User: A methionine at the end of a helix marks this site on the protein translation factor SUI1 homolog, with acidic loops nearby. What does a nanobody need there?

Target: MKDKNFTGIPKELQPWEGFDRNNEVVKISVDKRRYGKVVTLIEGIDPKVEDINEIAKSLKKKVASGGTVKDGKIIELQGDHRETARAQLESMGFKVQMV

Starting nanobody: QVQLVESGGGLVQPGGSLRLSCAASGFLFKFFRMNWVRQPPGKGLEWVSGIRGLKKIPTYADSVEGRFTIIRDNDKKMVYLQMTSLKTEDTAVYYCAKDKANSRRPPDDLSGLDSEGQGTQVTVSS

Predicted starting complex, target first:
């Protein structure tokens, strides 16, 4: 239903939300490592409201490579998987910015 | 393509109970917040309840909190609305809706939701 008659704000916009709307963008970049190797970094997923381990698991399966979650909030994939990771994150409903 | 099929509506007496179901397909269901929205007779749509995909954090409109329970089953791609202590004011067509974007907070209005179903009628008799 795409009716725009409703103008109310849902209750869940209240105090548990410690961050503003500008933190809704997931950022993807690459970090160059020694010997020509690279990793794909995925940042901006809030672990308080998202299960980052399940998101990382889905990404690792899609790119068919290794990866880890650093500091409980940064997903690191072995190799340059920026485009595949972008597509997968977008299909999960995230807004994505390539950095 | 997103498909949402609502069912479980019916005619109940005030104080009664009813459980609505929503079958979802065509998207990565477990990652999206799912919602119930209703349209009372002759009125606009109002948001009823929502539940986050992975952490399953439920939220409710003030008018239904304590009476309705939203539940999801990510394996079966199902959302439910368990309604109890029903009132005549709960009479409406109930729609299942998916958030368009997986953001930290729900959208400010219904334009941020996707609903493709025909809804299910709940009538609470006076």
């Amino acid at each position: 239903m795409k009716d725009k008659n409703f103008t109310g704000i849902p209750k869940e916009l209240q105090p548990w939300e410690g961050f503003d709307r500008n933190n809704e963008v997931v950022k993807i970049s690459v970090d160059k490592r020694r010997y020509g190797k690279v990793v794909t970094l995925i940042e901006g997923i809030d672990p308080k409201v998202e299960d980052i381990n399940e998101i990382a698991k889905s990404l690792k399966k899609k790119v068919a490579s290794g990866g880890t979650v650093k500091d409980g909030k940064i997903i690191e994939l072995q190799g340059d998987h920026r485009e595949t990771a972008r597509a997968q994150l977008e299909s999960m409903g995230f807004k994505v910015q390539m950095v | 393509q997103v498909q949402l099929v609502e069912s479980g509506g019916g005619l109940v007496q005030p104080g009664g109970s009813l459980r609505l179901s929503c079958a979802a397909s065509g998207f990565l269901f477990k990652f999206f917040r799912m919602n119930w929205v209703r349209q009372p007779p002759g009125k606009g749509l109002e948001w009823v309840s929502g539940i986050r995909g992975l952490k399953k954090i439920p939220t409710y409109a003030d008018s239904v909190e304590g009476r309705f329970t939203i539940i999801r089953d990510n394996d079966k791609k199902m959302v439910y609305l368990q309604m109890t202590s029903l009132k005549t004011e709960d009479t409406a067509v109930y729609y299942c809706a998916k958030d368009k974007a997986n953001s930290r907070r729900p959208p400010d209005d219904l334009s941020g939701l996707d609903s493709e179903g025909q809804g299910t009628q709940v009538t609470v008799s006076s």

Model: Every structure and binding outcome here is computed, not measured. Initially, binder L28, F31 and F32 gather around that methionine, target M92. Each candidate modifies the best design so far, the template. Target residues are labelled as such; all others belong to the binder.

User: R52 touches target V49 and salt-bridges target E50; S103 touches target E24. Predicted gain, loss or no change from R52Y/S103Q?

Model: Loss, with no reliable pose. Tyrosine cannot keep the salt bridge, which may contribute.

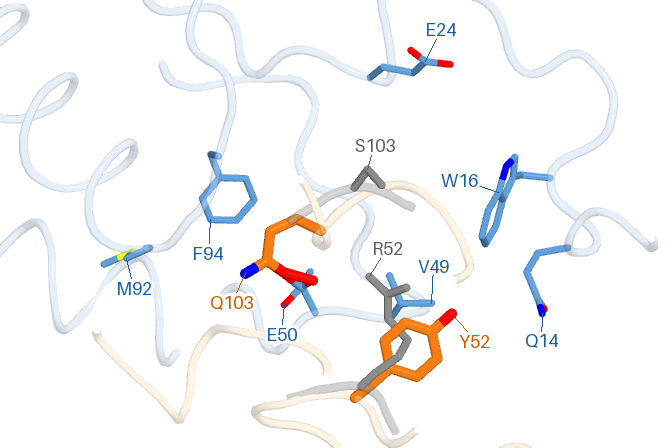
R52Y/S103Q near target E24, V49 and E50, with old side chains gray, new ones orange and target residues blue. In every panel, a dashed line is a polar contact in that particular model; the discussion ignores those that don't recur across predictions.

User: N102 and S115 make backbone hydrogen bonds with target G93 and M1, respectively. Up, down or flat: modelled binding after N102W/S115Q?

Model: Down. The new contacts are uncertain, but bulky tryptophan might prevent the close approach that backbone pairing requires.

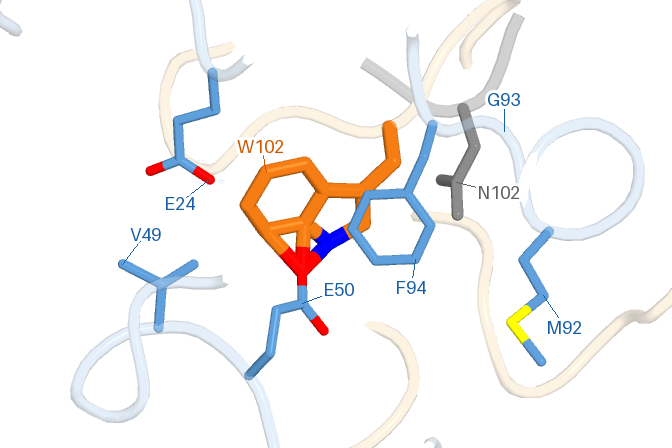
N102W beside target G93 and F94.

User: F31 rests on target I55 and M92; A101 grazes target G93. Suppose F31Y/A101V were present. Would predicted binding be poorer?

Model: No, better, and this becomes the template. Y31 keeps target M92 and hydrogen-bonds to target S58, while V101 reaches target K95. The added hydroxyl or valine's larger nonpolar surface may outweigh R104's lost salt bridge with target D46.

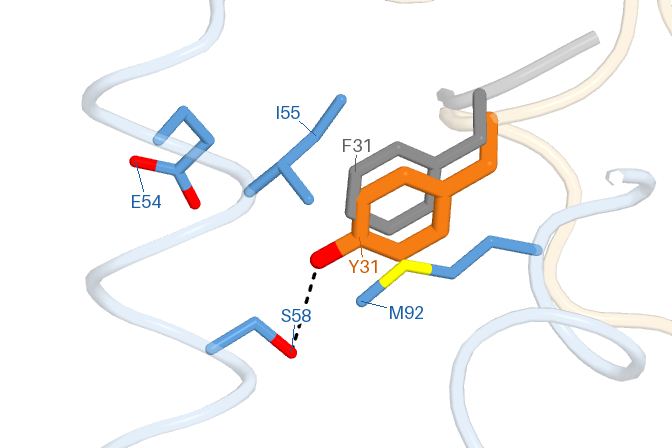
F31Y among target I55, S58 and M92.

User: R52 pairs with target E50, K55 bonds to target P47's backbone, and D109 brushes target I9. Is R52F/K55W/D109I expected to make the binder stickier?

Model: No, far less sticky, without a dependable pose. Trading positive charges for aromatic rings probably suits this acidic loop poorly.

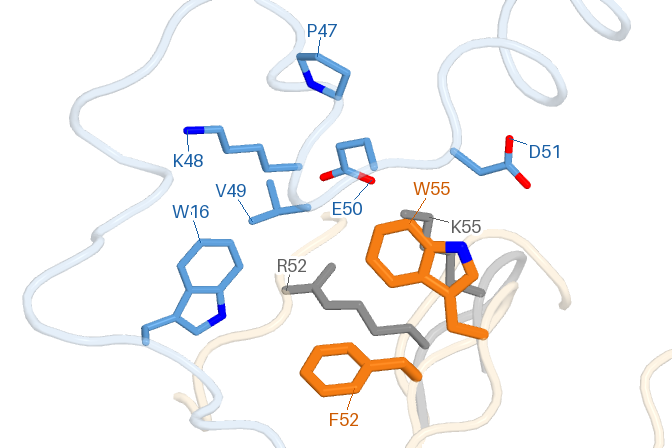
R52F/K55W near target P47, E50 and D51.

User: I57 touches target V49, V101 touches target K95, and D108 salt-bridges target R21. Characterise the computed outcome of I57P/V101W/D108Q.

Model: Greatly impaired binding, with the placement unresolved. Proline could distort the backbone, tryptophan could crowd its neighbours, and glutamine lacks the pairing charge.

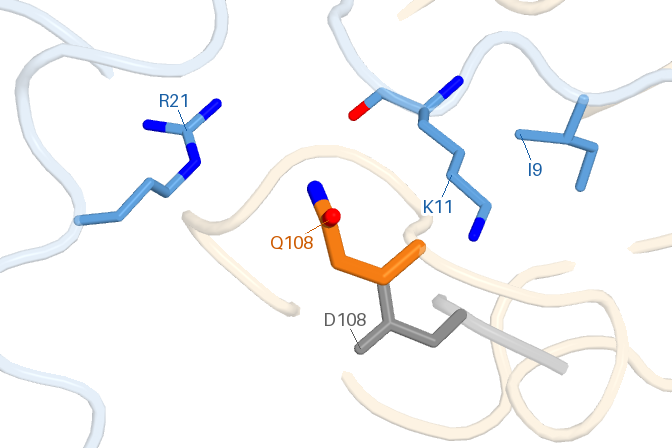
D108Q beside target R21.

User: N102 bonds to the backbone of target M92 and G93; R105 skims target R21. Predicted gain, loss or no change from N102T/R105K?

Model: A large loss, and no clear pose. Short, branched threonine may be unable to reproduce asparagine's hydrogen bonding.

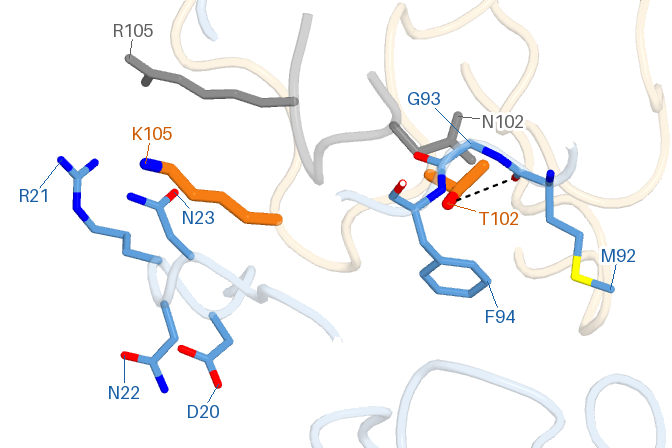
N102T/R105K near target R21, M92 and G93.

User: Y31 contacts target S58 and M92; K100 has no lasting partner. Is modelled binding up, down or flat after Y31D/K100T?

Model: Far down. The geometry is uncertain, but a small, charged aspartate seems a poor substitute for a ring against methionine.

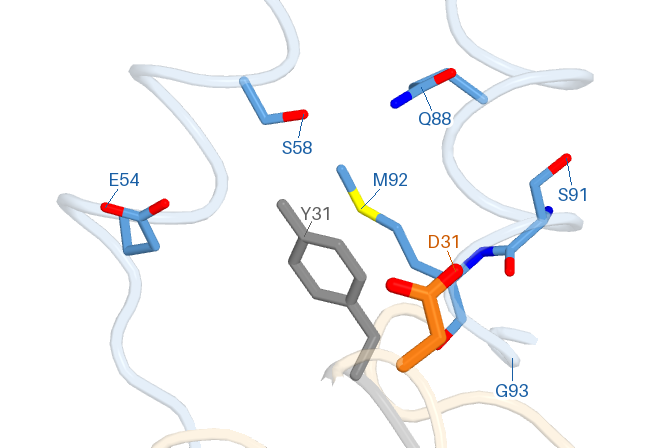
Y31D overlaid on the earlier pose, near target S58 and M92.

User: R105 and D109 only graze target R21 and I9, respectively. Suppose R105K/D109N were present. Would predicted binding be poorer?

Model: No, better, so both edits carry forward. K105 brushes target N22 and N109 target I9, which explains little. The binder shifts, however: R52 gains a salt bridge and N102 a backbone bond with target E24, and S103 meets target N22. These plausibly outweigh the losses, including Y31's bond to target S58.

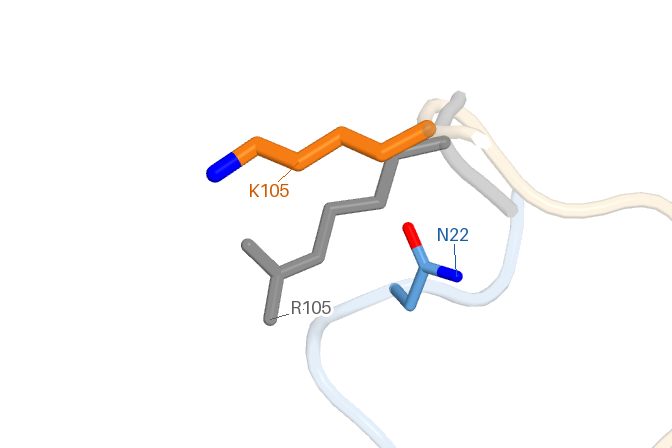
R105K beside target N22, with the old binder overlaid on the new pose.

User: S103 and, faintly, K105 touch target N22; R104 bonds to the backbone of target N22 and N23. Is S103R/R104P/K105R expected to make the binder stickier?

Model: No, far less sticky. In a shifted pose, R103 salt-bridges target E24 and R105 meets target L13 and W16, but P104 makes only glancing contacts. R52 and N102 lose their bonds to target E24. Proline, lacking a backbone NH, may disrupt the loop pairing.

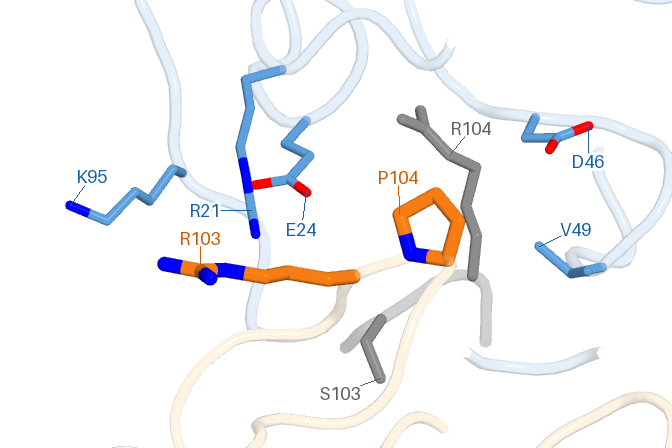
S103R/R104P near target E24 and D46, with the old binder overlaid on the new pose.

User: Y31 lies against target M92, and I57 against target V49. Characterise the computed outcome of Y31F/I57M.

Model: Greatly impaired binding. Both keep their partners, and F31 adds target I55, so local contacts don't explain it. The pose shifts, and although R104 gains a salt bridge to target E24, R52 and N102 lose their bonds there, perhaps at greater cost.

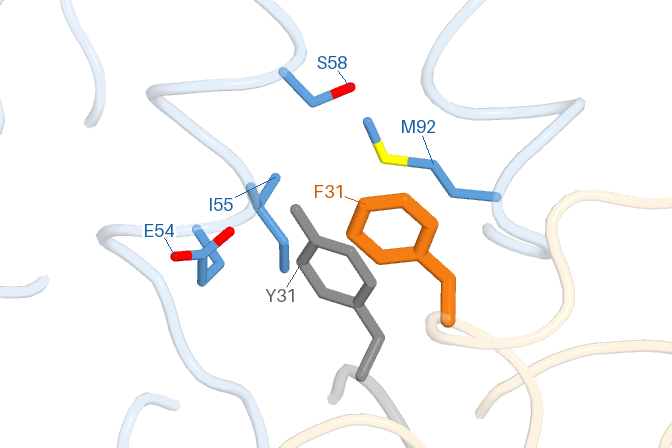
Y31F beside target I55 and M92.

User: N102 pairs with the backbone of target E24 and G93, and R104 with that of target N22. Predicted gain, loss or no change from N102Y/R104N?

Model: A large loss, leaving no trustworthy pose. Backbone bonds depend on loop shape, which these side chains could alter.

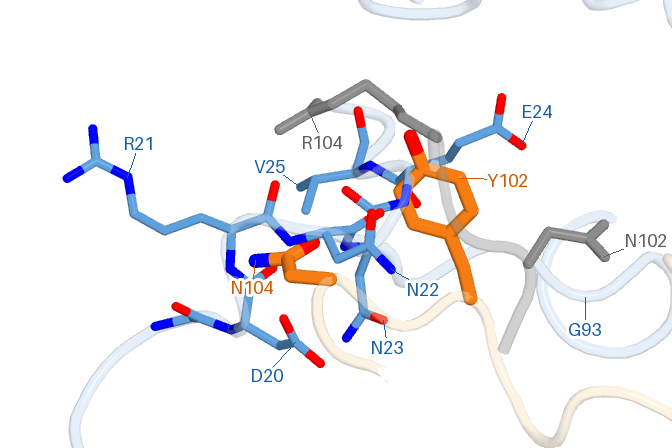
N102Y/R104N overlaid on the earlier pose, near target N22, E24 and G93.

User: K100 has no stable contact, and S103 touches target N22. Up, down or flat: modelled binding after K100P/S103N?

Model: Far down, with contacts unresolved. Even without touching the target, proline might bend the loop carrying N102.

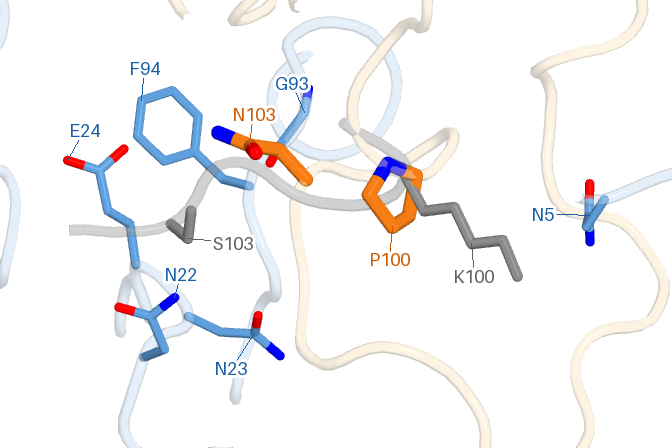
K100P/S103N overlaid on the earlier pose, near target N22 and E24.

User: K30 salt-bridges target E54, F32 covers target S91, M92 and G93, and P107 has no steady partner. Suppose K30N/F32T/P107L were present. Would predicted binding be poorer?

Model: Yes, far poorer, and no convincing pose emerges. Removing both a charge pair and an aromatic contact is a likely cause.

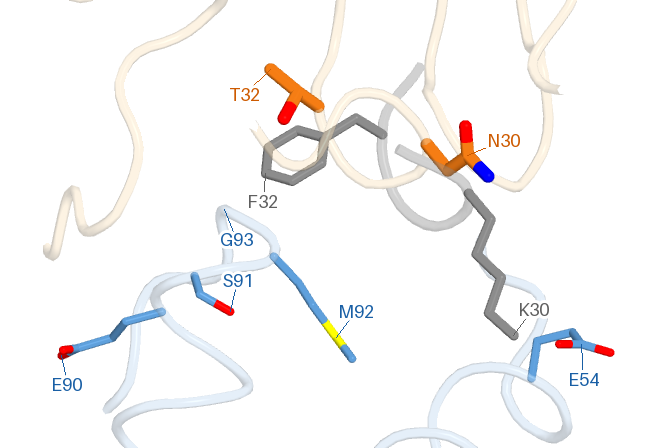
K30N/F32T near target E54, S91 and M92.

User: Y31 rests on target M92; R104 lies along target N22, N23 and E24. Is Y31W/R104Q expected to make the binder stickier?

Model: No, far less sticky, with its position uncertain. Tryptophan may be oversized, and glutamine removes a positive charge beside target E24.

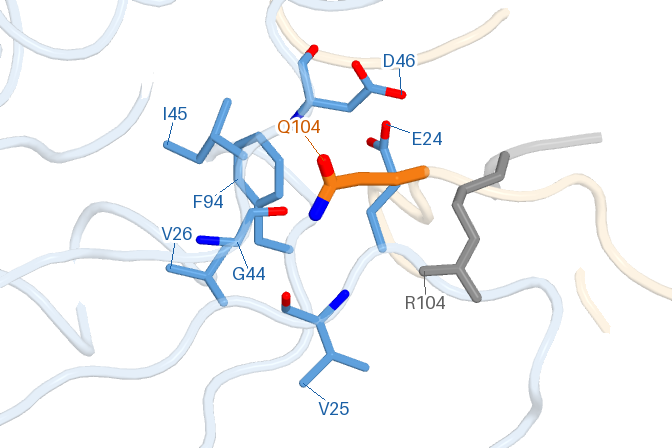
R104Q overlaid on the earlier pose, near target E24 and D46.

User: L28 touches target S91, S103 touches target N22, and N109 grazes target I9. Characterise the computed outcome of L28M/S103R/N109D.

Model: Improved binding, making this the template. M28 and R103 keep the same partners, while D109 has no persistent one. N102 now nestles against target E24 and R104 adds a hydrogen bond to target N22, suggesting a better-seated loop, though no single edit can take credit.

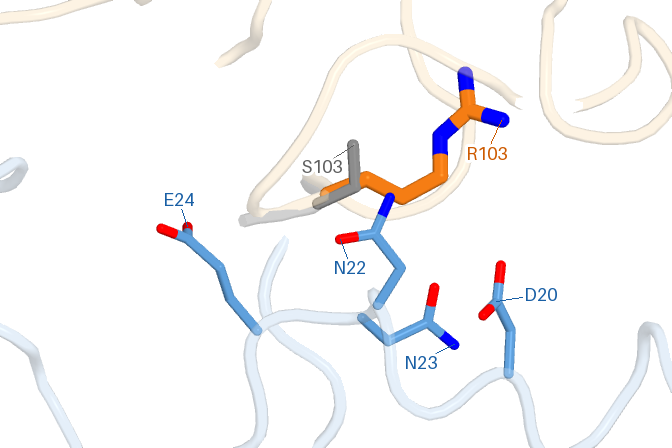
S103R near target D20, N22 and E24.

User: N102 bonds to target E24, M92 and G93, R103 touches target N22, and L110 touches target F6. Predicted gain, loss or no change from N102Y/R103N/L110M?

Model: A large loss, without a reliable pose. Tyrosine may not fit where asparagine links separate stretches of target backbone.

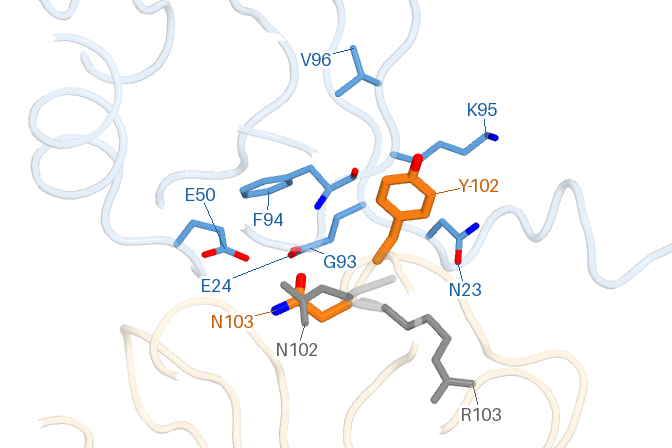
N102Y/R103N overlaid on the earlier pose, near target E24 and G93.

User: R52 salt-bridges target E24 and E50; N102 also holds target E24. Is modelled binding up, down or flat after R52Y/N102Y?

Model: Far down. No placement is dependable, but both edits probably disturb the polar network around that glutamate.

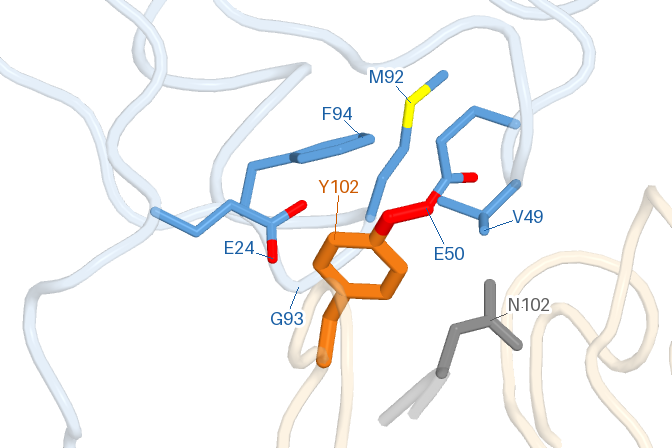
N102Y among target E24, M92 and G93.

User: P106 brushes target N22, and G112 has no regular contact. Suppose P106G/G112L were present. Would predicted binding be poorer?

Model: Yes, far poorer, with no settled pose. Direct contacts explain little; the loop may need proline's rigidity or glycine's freedom to turn.

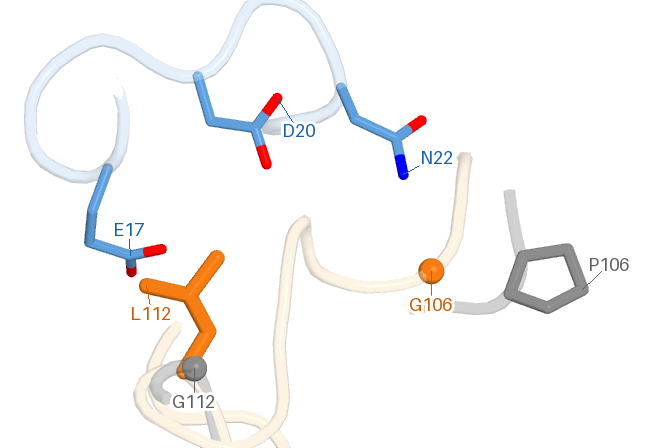
P106G/G112L overlaid on the earlier pose, near target D20 and N22.

User: V101 touches target N23 and K95, L110 touches target F6, and D109 lacks a steady partner. Is V101D/D109N/L110V expected to make the binder stickier?

Model: No, far less sticky, and its contacts are unclear. Burying aspartate could be costly, and the shorter V110 might fall short of target F6.

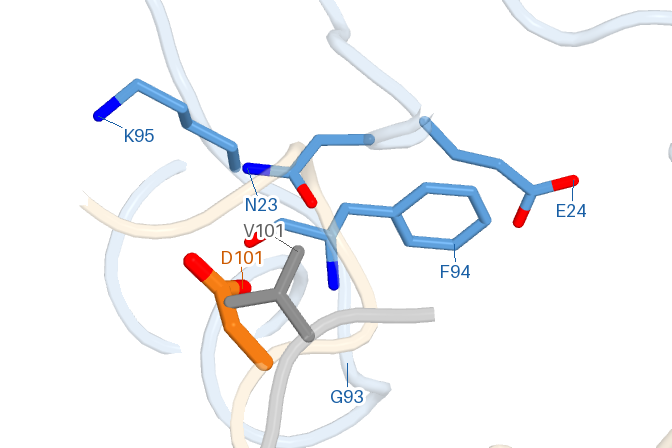
V101D overlaid on the earlier pose, near target N23 and K95.

User: Which candidate ranks best overall?

Model: The one carrying L28M/F31Y/A101V/S103R/R105K relative to the start. Its predicted binding is far better, with moderate confidence in the interface.

Its sequence: QVQLVESGGGLVQPGGSLRLSCAASGFMFKYFRMNWVRQPPGKGLEWVSGIRGLKKIPTYADSVEGRFTIIRDNDKKMVYLQMTSLKTEDTAVYYCAKDKVNRRKPPDDLSGLDSEGQGTQVTVSS

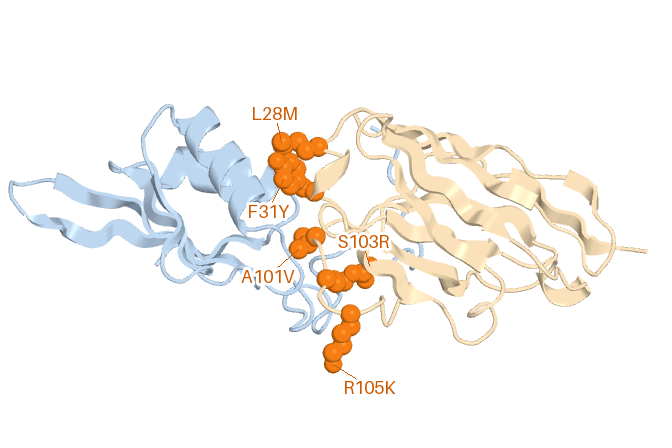
The whole final complex, with the target pale blue, the binder pale orange and side chains that differ from the start as orange spheres.

User: What does this target want from a binder?

Model: The predictions favor a loop that pairs with the target's backbone: compact, polar N102 against target E24 and G93, and R104 along target N22, flanked by nonpolar V101 and positive R103 and K105. They favor positive side chains at binder 30, 52 and 55 facing the acidic surface, especially R52 between target E24 and E50. Aromatic Y31 and F32 suit target M92, and nonpolar L110 suits target F6.

Since the edits come in groups, each preference is an inference. The predictions disfavor candidates that replace N102 or R104, swap those positive charges for rings, put aspartate at binder 31 or 101, or add or remove prolines in the binding loops.